# Tuning an antibody Fv against the ferric uptake regulation protein

The target was the ferric uptake regulation protein from Campylobacterota, a transcriptional regulator of bacterial iron balance. Its site combined a helical face with neighbouring strands and loops.

Target sequence: MAYMNSNEIKEELNLKGIKNTKAKSILLHILKSSHAPKDVNTLYEACSKMTSVNLATVYRSLRQFNEKDIVQEFLGSDGVAQYEYIHQGAKSHPHFECETCHQVFCLGELKFEDALYFSNMAKQHKVNSINMTLRGVCDHCQENH

Starting Fv: VH: DVQLKQSGPGLVQPSQSLSITCTVSGFSLTSSNVHWVRQSPGKGLEWLGVIWRNGNTRYNAAFISRLTISKDNSKSQVFFKMNSLQANDTGIYYCGRNSKFFKIDYWGQGTSVTVSS VL: DIQMTQTTSSLSASLGDRVTISCRASQDILLRLNWYQQKPDGTVKLLIYYADVLASGVPSRFSGSGSGTDYSLTISNLEQEDIATYFCQQGGRAPFTFGGGTKLEIK

The predicted pose of the binder on its target:
């Protein structure tokens, strides 16, 4: 696993009013290191490799993180919630969802000029985030289409 | 103050379409999702679908062939259209707000729909 | 689809009583269980979400509990205004299905 700075994680949890436990620190680290939204079972499996934790602890921690806007949730194509860490500031990163295999991919942040275009469509409104999902057929599934 | 106010016809002929407009106030359709639920004597409460804040939709598979949900963010309106109504579509149709945890925290007053035989 | 079962369709109790309404899911819903109150005039209000979290403005005499597939709503110190039908709904997997409801009457 990549290096985890426990002081930075503890400070983030404390700023959000969340009691710092080993399980929550590890879960937050996993979420911050993730490049795509993850469902609770995937996050549980990752946490279990690093500490003794039960599934109930994981989904109660995700509830708390969602309540405090540490993570946001998405409804996956299978109908189950997925979670992603909310980066600070007005950042955007589009997702691609394959309509065939239902995999979700992070596409990276929008370029400055593209984000500006969408922000300008809001006129005088302050844009804090842009959420975008592209849907279609991924590289792998195009071979079988 | 969060409110969802519904309009639309109460009596519909068989094979016709049902249209309901849900007009919202106290929140933005760009920051919240809107679900549709109906209540019928034969099947109780049924989740019909949702329009997410980004404009994407998800429908209950049982209704996907005849249901369309759309919205106009600037008018604070969500539009519900269901085609080919039959007698068993008689019931009360609700819109409701959702922001987190796939819960409906505020409900419209309901639109009573009767499909005459 | 996940099926939600409320085996008690109606129930009668006295003012001041404590009642418990049960709801069972056909598979684990990971605490994503909501409780709604529908008054006789048709108005619907969220009471409990995520199994045990009290919604804003809801009296503390309402509480939720459960995990896995088995959940319950408890109403302590029943009041006249509690005459309603109570529905559970799962939020674990779309479509977000409802229980059949439990109608509560007060003697």
């Amino acid at each position: 696993m990549a290096y985890m700075n426990s002081n930075e994680i503890k400070e983030e949890l404390n700023l959000k009013g969340i009691k710092n436990t080993k399980a929550k620190s590890i879960l937050l680290h996993i979420l911050k290191s993730s490049h795509a939204p993850k469902d609770v079972n995937t996050l549980y499996e990752a946490c279990s490799k690093m500490t003794s934790v039960n599934l109930a602890t994981v989904y109660r921690s995700l509830r708390q993180f969602n309540e405090k806007d540490i993570v946001q949730e998405f409804l996956g194509s299978d109908g189950v919630a997925q979670y992603e860490y909310i980066h600070q500031g007005a950042k955007s990163h589009p997702h691609f969802e394959c309509e065939t295999c239902h995999q979700v991919f992070c596409l990276g942040e929008l370029k400055f000029e593209d984000a500006l275009y969408f922000s300008n469509m809001a006129k005088q409104h302050k844009v804090n985030s842009i959420n975008m999902t592209l849907r279609g057929v991924c590289d792998h599934c195009q071979e079988n289409h | 103050d969060v409110q969802l106010k519904q309009s639309g016809p109460g009596l519909v002929q068989p094979s016709q379409s049902l249209s309901i407009t849900c007009t919202v106030s106290g929140f933005s359709l760009t920051s919240s999702n809107v679900h549709w639920v109906r209540q019928s004597p034969g099947k109780g409460l049924e989740w019909l679908g949702v329009i997410w804040r980004n404009g994407n939709t998800r429908y209950n598979a049982a209704f996907i062939s005849r249901l369309t949900i759309s919205k106009d963010n600037s008018k604070s309106q969500v539009f519900f259209k269901m085609n080919s109504l039959q007698a068993n579509d008689t019931g009360i149709y609700y819109c409701g707000r959702n922001s987190k945890f796939f819960k409906i925290d505020y409900w419209g007053q309901g639109t009573s729909v009767t499909v005459s035989s | 689809d996940i099926q939600m079962t409320q085996t008690t369709s109606s129930l009668s109790a006295s003012l001041g009583d404590r009642v418990t309404i049960s709801c069972r899911a056909s598979q684990d819903i990971l605490l994503r269980l909501n409780w709604y109150q529908q008054k006789p005039d048709g108005t619907v209000k969220l009471l409990i979400y995520y199994a045990d979290v009290l919604a804003s403005g809801v009296p503390s005499r309402f509480s939720g509990s459960g995990s896995g597939t088995d959940y319950s709503l408890t109403i302590s110190n029943l009041e006249q205004e509690d005459i309603a039908t109570y529905f559970c709904q799962q939020g674990g997997r779309a479509p977000f299905t409802f229980g059949g409801g439990t109608k509560l009457e007060i003697k």

The helical face included L55, Y59, R63, N66 and E67, with D69 in an adjoining loop. The strands, linked by a short turn, ran from Q72 to A81. Below, binder residues carry a VH or VL label and unlabelled residues belong to the target. Numbering is sequential along each chain. All structures and changes in binding were predicted by computation, and none was checked experimentally. Each trial started from the best design so far, called the parent.

## Trial 1: VH N56E + R58Y + F102Y

The VH N56E + R58Y + F102Y mutant was predicted to bind far less avidly than the parent. In the parent, VH R58 in CDR-H2 lay against L75 and hydrogen-bonded to the backbone of G76 and S77. VH F102 in CDR-H3 rested on E73, L75 and A81, while VH N56 only grazed R135. The mutant could not be placed reliably, and no single mutation could be blamed.

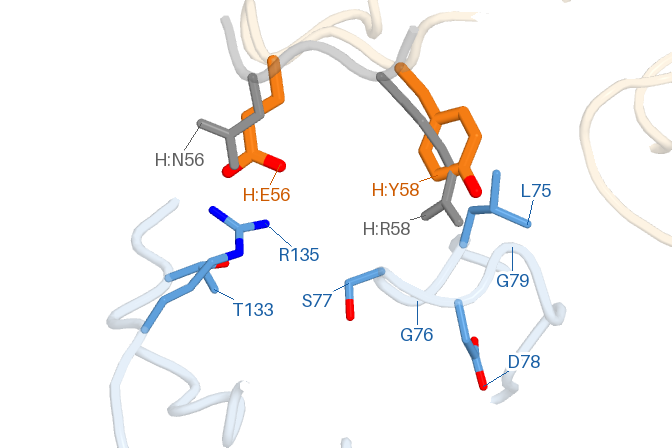
VH R58Y and VH N56E near target L75, G76, S77 and R135, with old side chains gray, new ones orange and target residues blue. Each close-up shows one of several predicted models, with close polar atoms joined by dashes; the description keeps to bonds found in a majority of the models.

## Trial 2: VL R93Y

VL R93Y was a heavy loser in predicted binding. This CDR-L3 arginine had hydrogen-bonded to the D78 backbone and lain along G79 and V80. With tyrosine, no dependable binding geometry emerged. A rigid ring probably could not follow the turn as a long, flexible donor did.

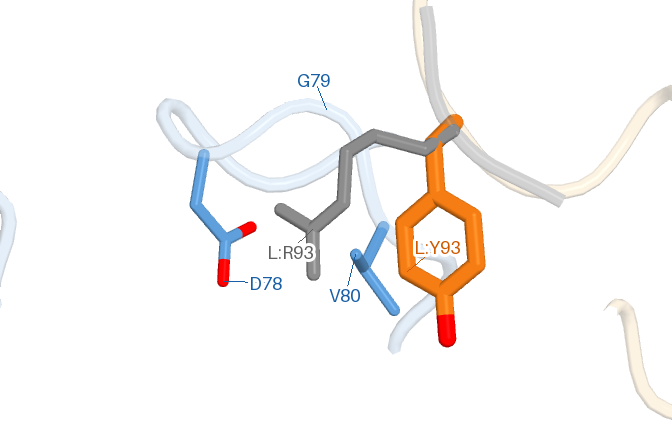
VL R93Y superimposed on the parent's pose, beside target D78, G79 and V80.

## Trial 3: VH F101M + VH F102N + VL Y49F

In silico, the affinity of VH F101M + VH F102N + VL Y49F fell far below the parent's. VH F101 in CDR-H3 had covered R63, N66 and E67, its backbone hydrogen-bonding to E73. The framework residue VL Y49 had merely brushed E67. The variant's placement was uncertain, but removing both CDR-H3 rings plausibly weakened packing on helix and strands together.

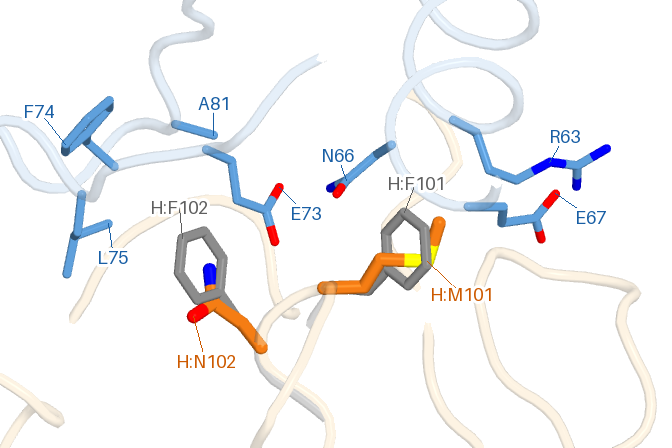
VH F101M and VH F102N overlaid on the parent's pose, with target R63, N66, E67, E73 and L75.

## Trial 4: VH F101S + VL L31F + VL G92L

Carrying VH F101S + VL L31F + VL G92L, the binder was expected to attach far less firmly. Serine removed the VH F101 ring from the helix. The other mutations added bulk where VL L31 had met Y59 and R60, and where VL G92 had skimmed G79 and V80. Lost packing or crowding could have been responsible, but there was no trustworthy model of the complex to distinguish them.

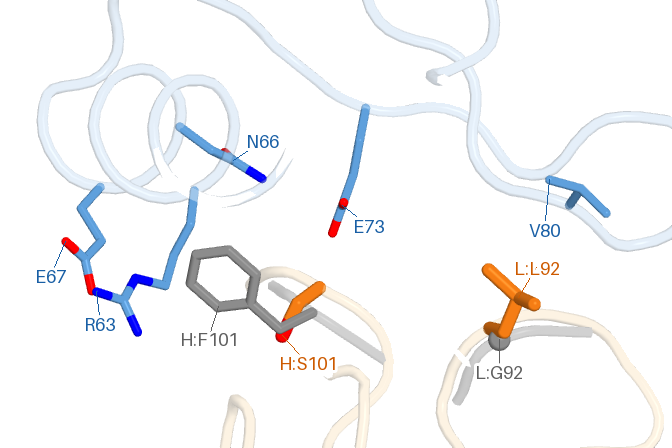
VH F101S and VL G92L laid onto the parent's pose, with target R63, N66, E67 and V80.

## Trial 5: VH F102Y + VL L30E + VL A94T

The VH F102Y + VL L30E + VL A94T mutant was predicted to bind much less avidly. VL L30 in CDR-L1 had occupied a hydrophobic patch of V40, L55 and Y59, where burying a carboxylate would probably be costly. VH F102Y added a hydroxyl to a packed ring, and VL A94T enlarged a residue whose backbone had bonded to that of G79. The binding mode was unresolved, as was each mutation's share.

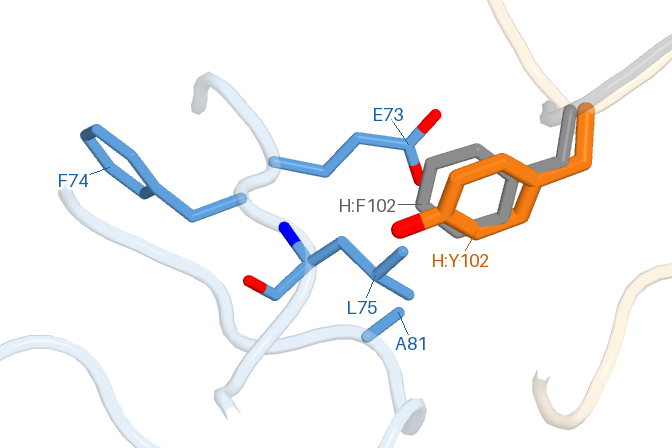
VH F102Y superimposed on the parent's pose, among target E73, F74, L75 and A81.

## Trial 6: VL R93E

VL R93E was a major setback for predicted binding. It replaced the arginine that bonded to the D78 backbone, and no convincing complex resulted. Glutamate could not donate that bond and may have been repelled by D78. Together with trial 2, this suggested a need for arginine's reach and positive charge.

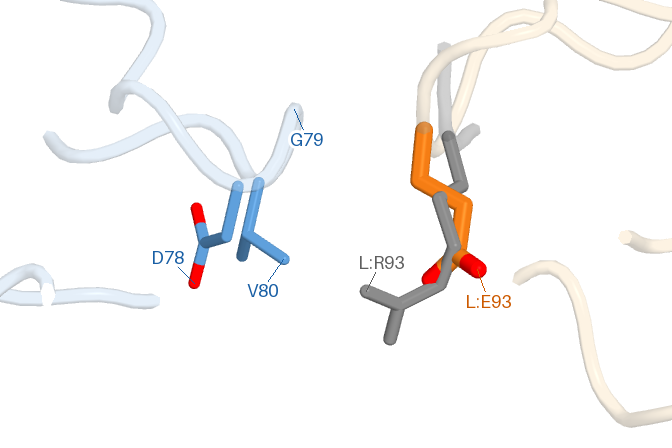
VL R93E beside target D78, G79 and V80.

## Trial 7: VL L30F + V53S + A55Q

The computed affinity of VL L30F + V53S + A55Q improved over the parent's. VL F30 gave up V40 but set an aromatic ring against L55 and Y59. In CDR-L2, VL S53 exchanged valine's packing on R63 for a hydrogen bond, a reasonable match for that polar residue. VL Q55 made no lasting contact. Their contributions were not separated, and all three passed into the new parent.

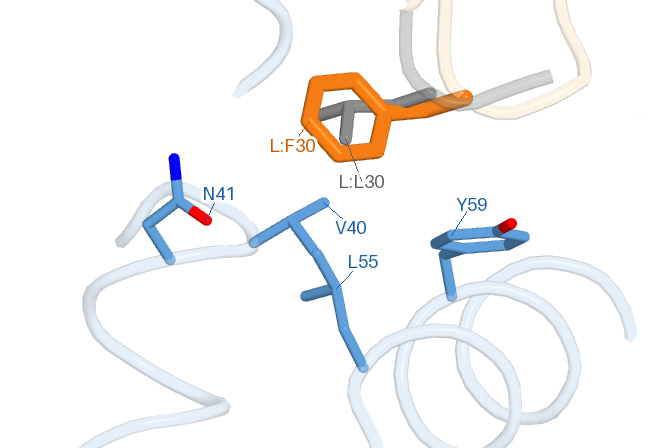
VL L30F with target V40, N41, L55 and Y59.

## Trial 8: VH N54D + VL F30S + VL A94S

With VH N54D + VL F30S + VL A94S, the binder was expected to hold far less firmly. VL S30 still met Y59 but no longer reached L55, suggesting that serine covered the hydrophobic patch poorly. VL S94 preserved the backbone bond to G79. VH D54 lost asparagine's faint contact with N131 and T133, and VH R58 lost its bond to the S77 backbone.

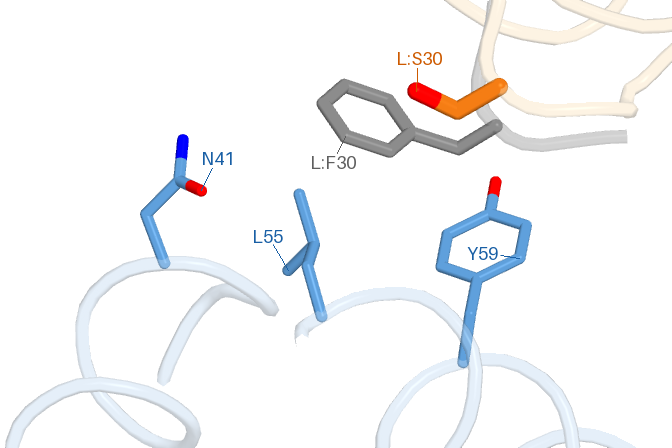
VL F30S with target N41, L55 and Y59.

## Trial 9: VH K103A

The VH K103A mutant was predicted to bind far less avidly. Neither side chain steadily touched the target, yet VH F102 lost its packing on E73, VL Y50 its backbone bond to R63, and VL R93 its packing on G79. The lysine may therefore have supported the shape of CDR-H3 and neighbouring loops.

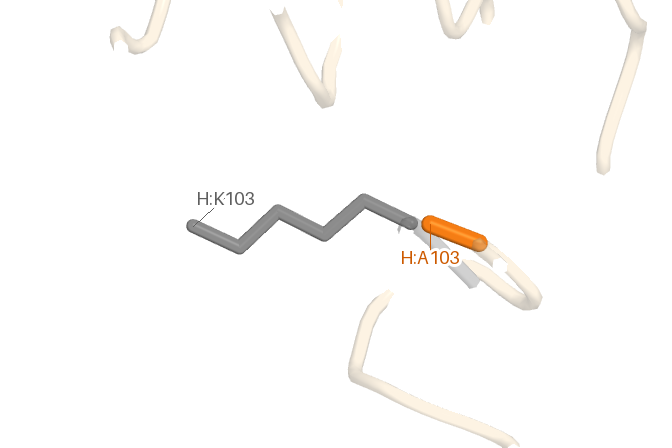
VH K103A, with no target residue close enough to draw.

## Trial 10: VH W52L

VH W52L was a winner in predicted binding and became the parent. Leucine rested on L75, as tryptophan had. Nearby, VH R53 gained a hydrogen bond to the E73 backbone, while VH R58 traded its backbone partner S77 for L75 and packed against S77 instead. VL R93 lost contact with G79. The smaller side chain perhaps let CDR-H2 settle against the strand.

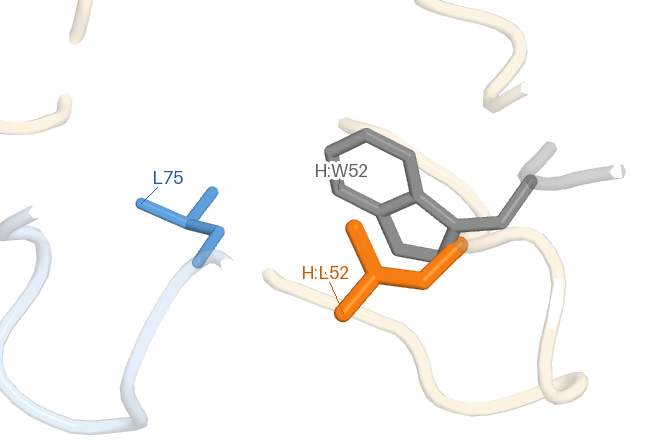
VH W52L beside target L75.

## Trial 11: VL A51T

In silico, VL A51T improved affinity, and it was carried forward. Neither residue at this CDR-L2 position held a steady target contact. Elsewhere, hydrogen bonds from VH K100 to the E67 backbone and from VL R32 to Y83 disappeared. The contacts did not explain the gain.

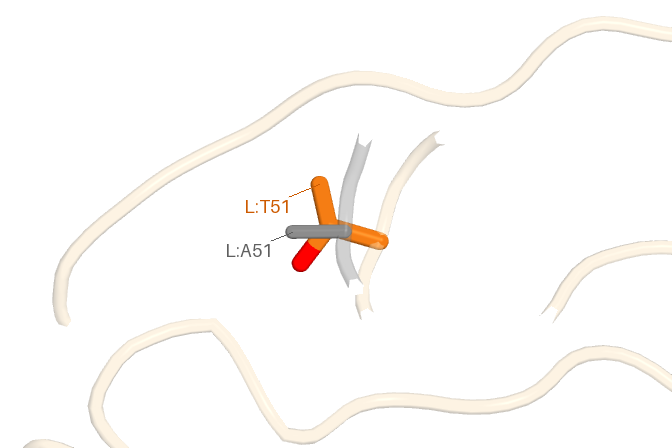
VL A51T, with no target residue near enough to show.

## Trial 12: VH F101H

Carrying VH F101H, the binder was expected to attach less firmly. Histidine kept the packing on R63 and N66 and the backbone bond to E73, but hydrogen-bonded to E67 instead of packing there. VH K100 lost its bond to the N66 backbone. VL R32 left Y59 for polar contacts with E73 and Y83, and VH R58 gained a salt bridge to E97. These additions apparently did not compensate for losing the larger, nonpolar ring.

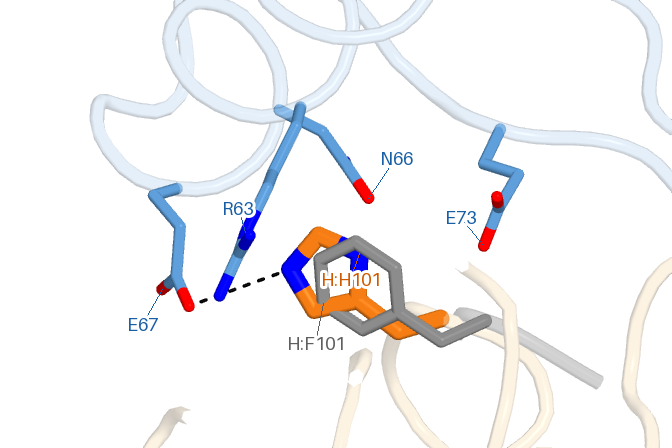
VH F101H with target R63, N66, E67 and E73.

## Trial 13: VL L31V

The VL L31V mutant was predicted to bind about as well as the parent, which was retained. By this stage VL L31 only grazed R63, and valine made no persistent contact. Shortening so peripheral a side chain seemingly cost little.

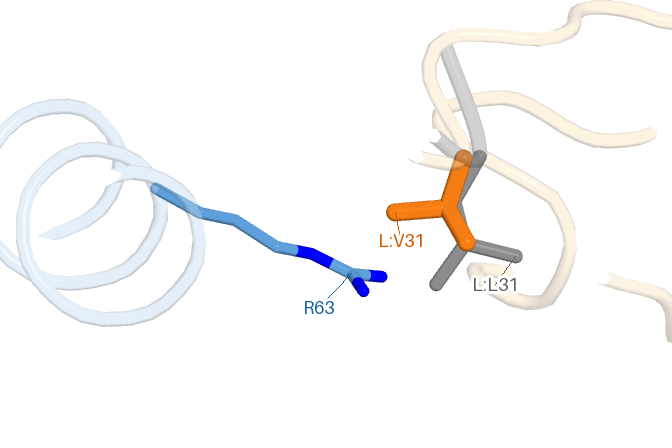
VL L31V near target R63.

## Trial 14: VL R32L

VL R32L brought a large loss in predicted binding. In the parent, this CDR-L1 arginine lay against Y59, which leucine scarcely reached. VH R58 also lost its packing on G76. Arginine's length and flat guanidinium group probably suited the tyrosine ring better than a short, branched chain did.

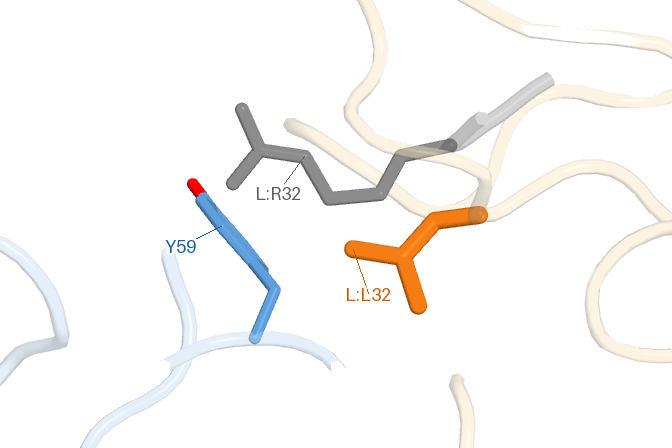
VL R32L beside target Y59.

## Trial 15: VL F30L + Y49G + S53T

The modelled affinity of VL F30L + Y49G + S53T declined sharply. VL L30 kept Y59 but lost L55, and glycine removed the hydrogen bond that VL Y49 by then made to E67. VL T53 preserved the bond to R63. VL R32 came off Y59, and VL Y50 lost its backbone bond to R63. New VH contacts with N66, Q72 and E97 apparently could not offset these combined losses.

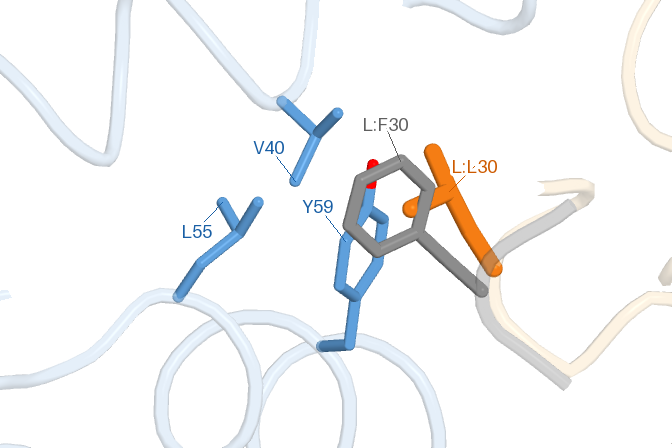
VL F30L with target V40, L55 and Y59, the parent overlaid on the variant's pose.

## The resulting design

The best design came from trial 11 and carried VH W52L + VL L30F + VL A51T + VL V53S + VL A55Q. It was predicted to bind far better than the starting Fv, with a confidently modelled interface.

Final Fv: VH: DVQLKQSGPGLVQPSQSLSITCTVSGFSLTSSNVHWVRQSPGKGLEWLGVILRNGNTRYNAAFISRLTISKDNSKSQVFFKMNSLQANDTGIYYCGRNSKFFKIDYWGQGTSVTVSS VL: DIQMTQTTSSLSASLGDRVTISCRASQDIFLRLNWYQQKPDGTVKLLIYYTDSLQSGVPSRFSGSGSGTDYSLTISNLEQEDIATYFCQQGGRAPFTFGGGTKLEIK

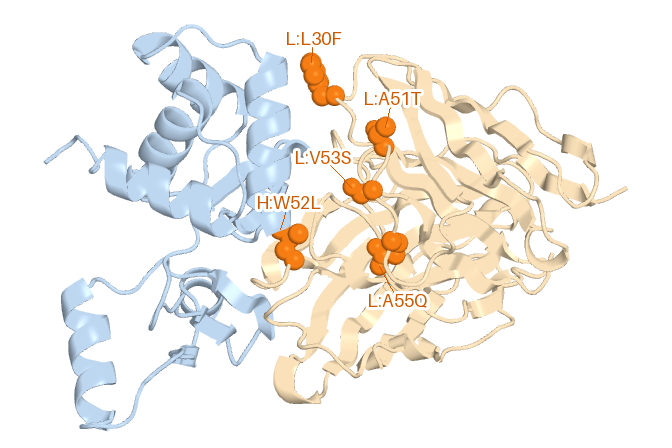
The final complex, with the target pale blue, the binder pale orange and side chains that differ from the start as orange spheres.

## What this target wants from a binder

On the helical face, the predictions favored aromatic packing bordered by polar partners. Phenylalanine suited VL 30, over L55 and Y59, and VH 101, over R63, N66 and E67. VL R32 supplied a long side chain against Y59. R63 was met by the ring of VL Y50, the carboxylate of VL D52 and the hydroxyl of VL S53, while VL Y49 bonded to E67 and VH K100 paired with D69.

Along the strands, they favored hydrophobic residues around L75, namely VH F102, VL F96 and leucine rather than tryptophan at VH 52. Arginines at VH 53, VH 58 and VL 93 provided hydrogen bonds to the target's backbone.

The predictions argued against replacing VL R93 or VL R32 and against a more polar ring at VH 101. Smaller or more polar residues at VL 30 and VH 102 also fared poorly, though only tested alongside other mutations. Positions without target contacts mattered too: lysine at VH 103 and threonine at VL 51 were both favored over alanine.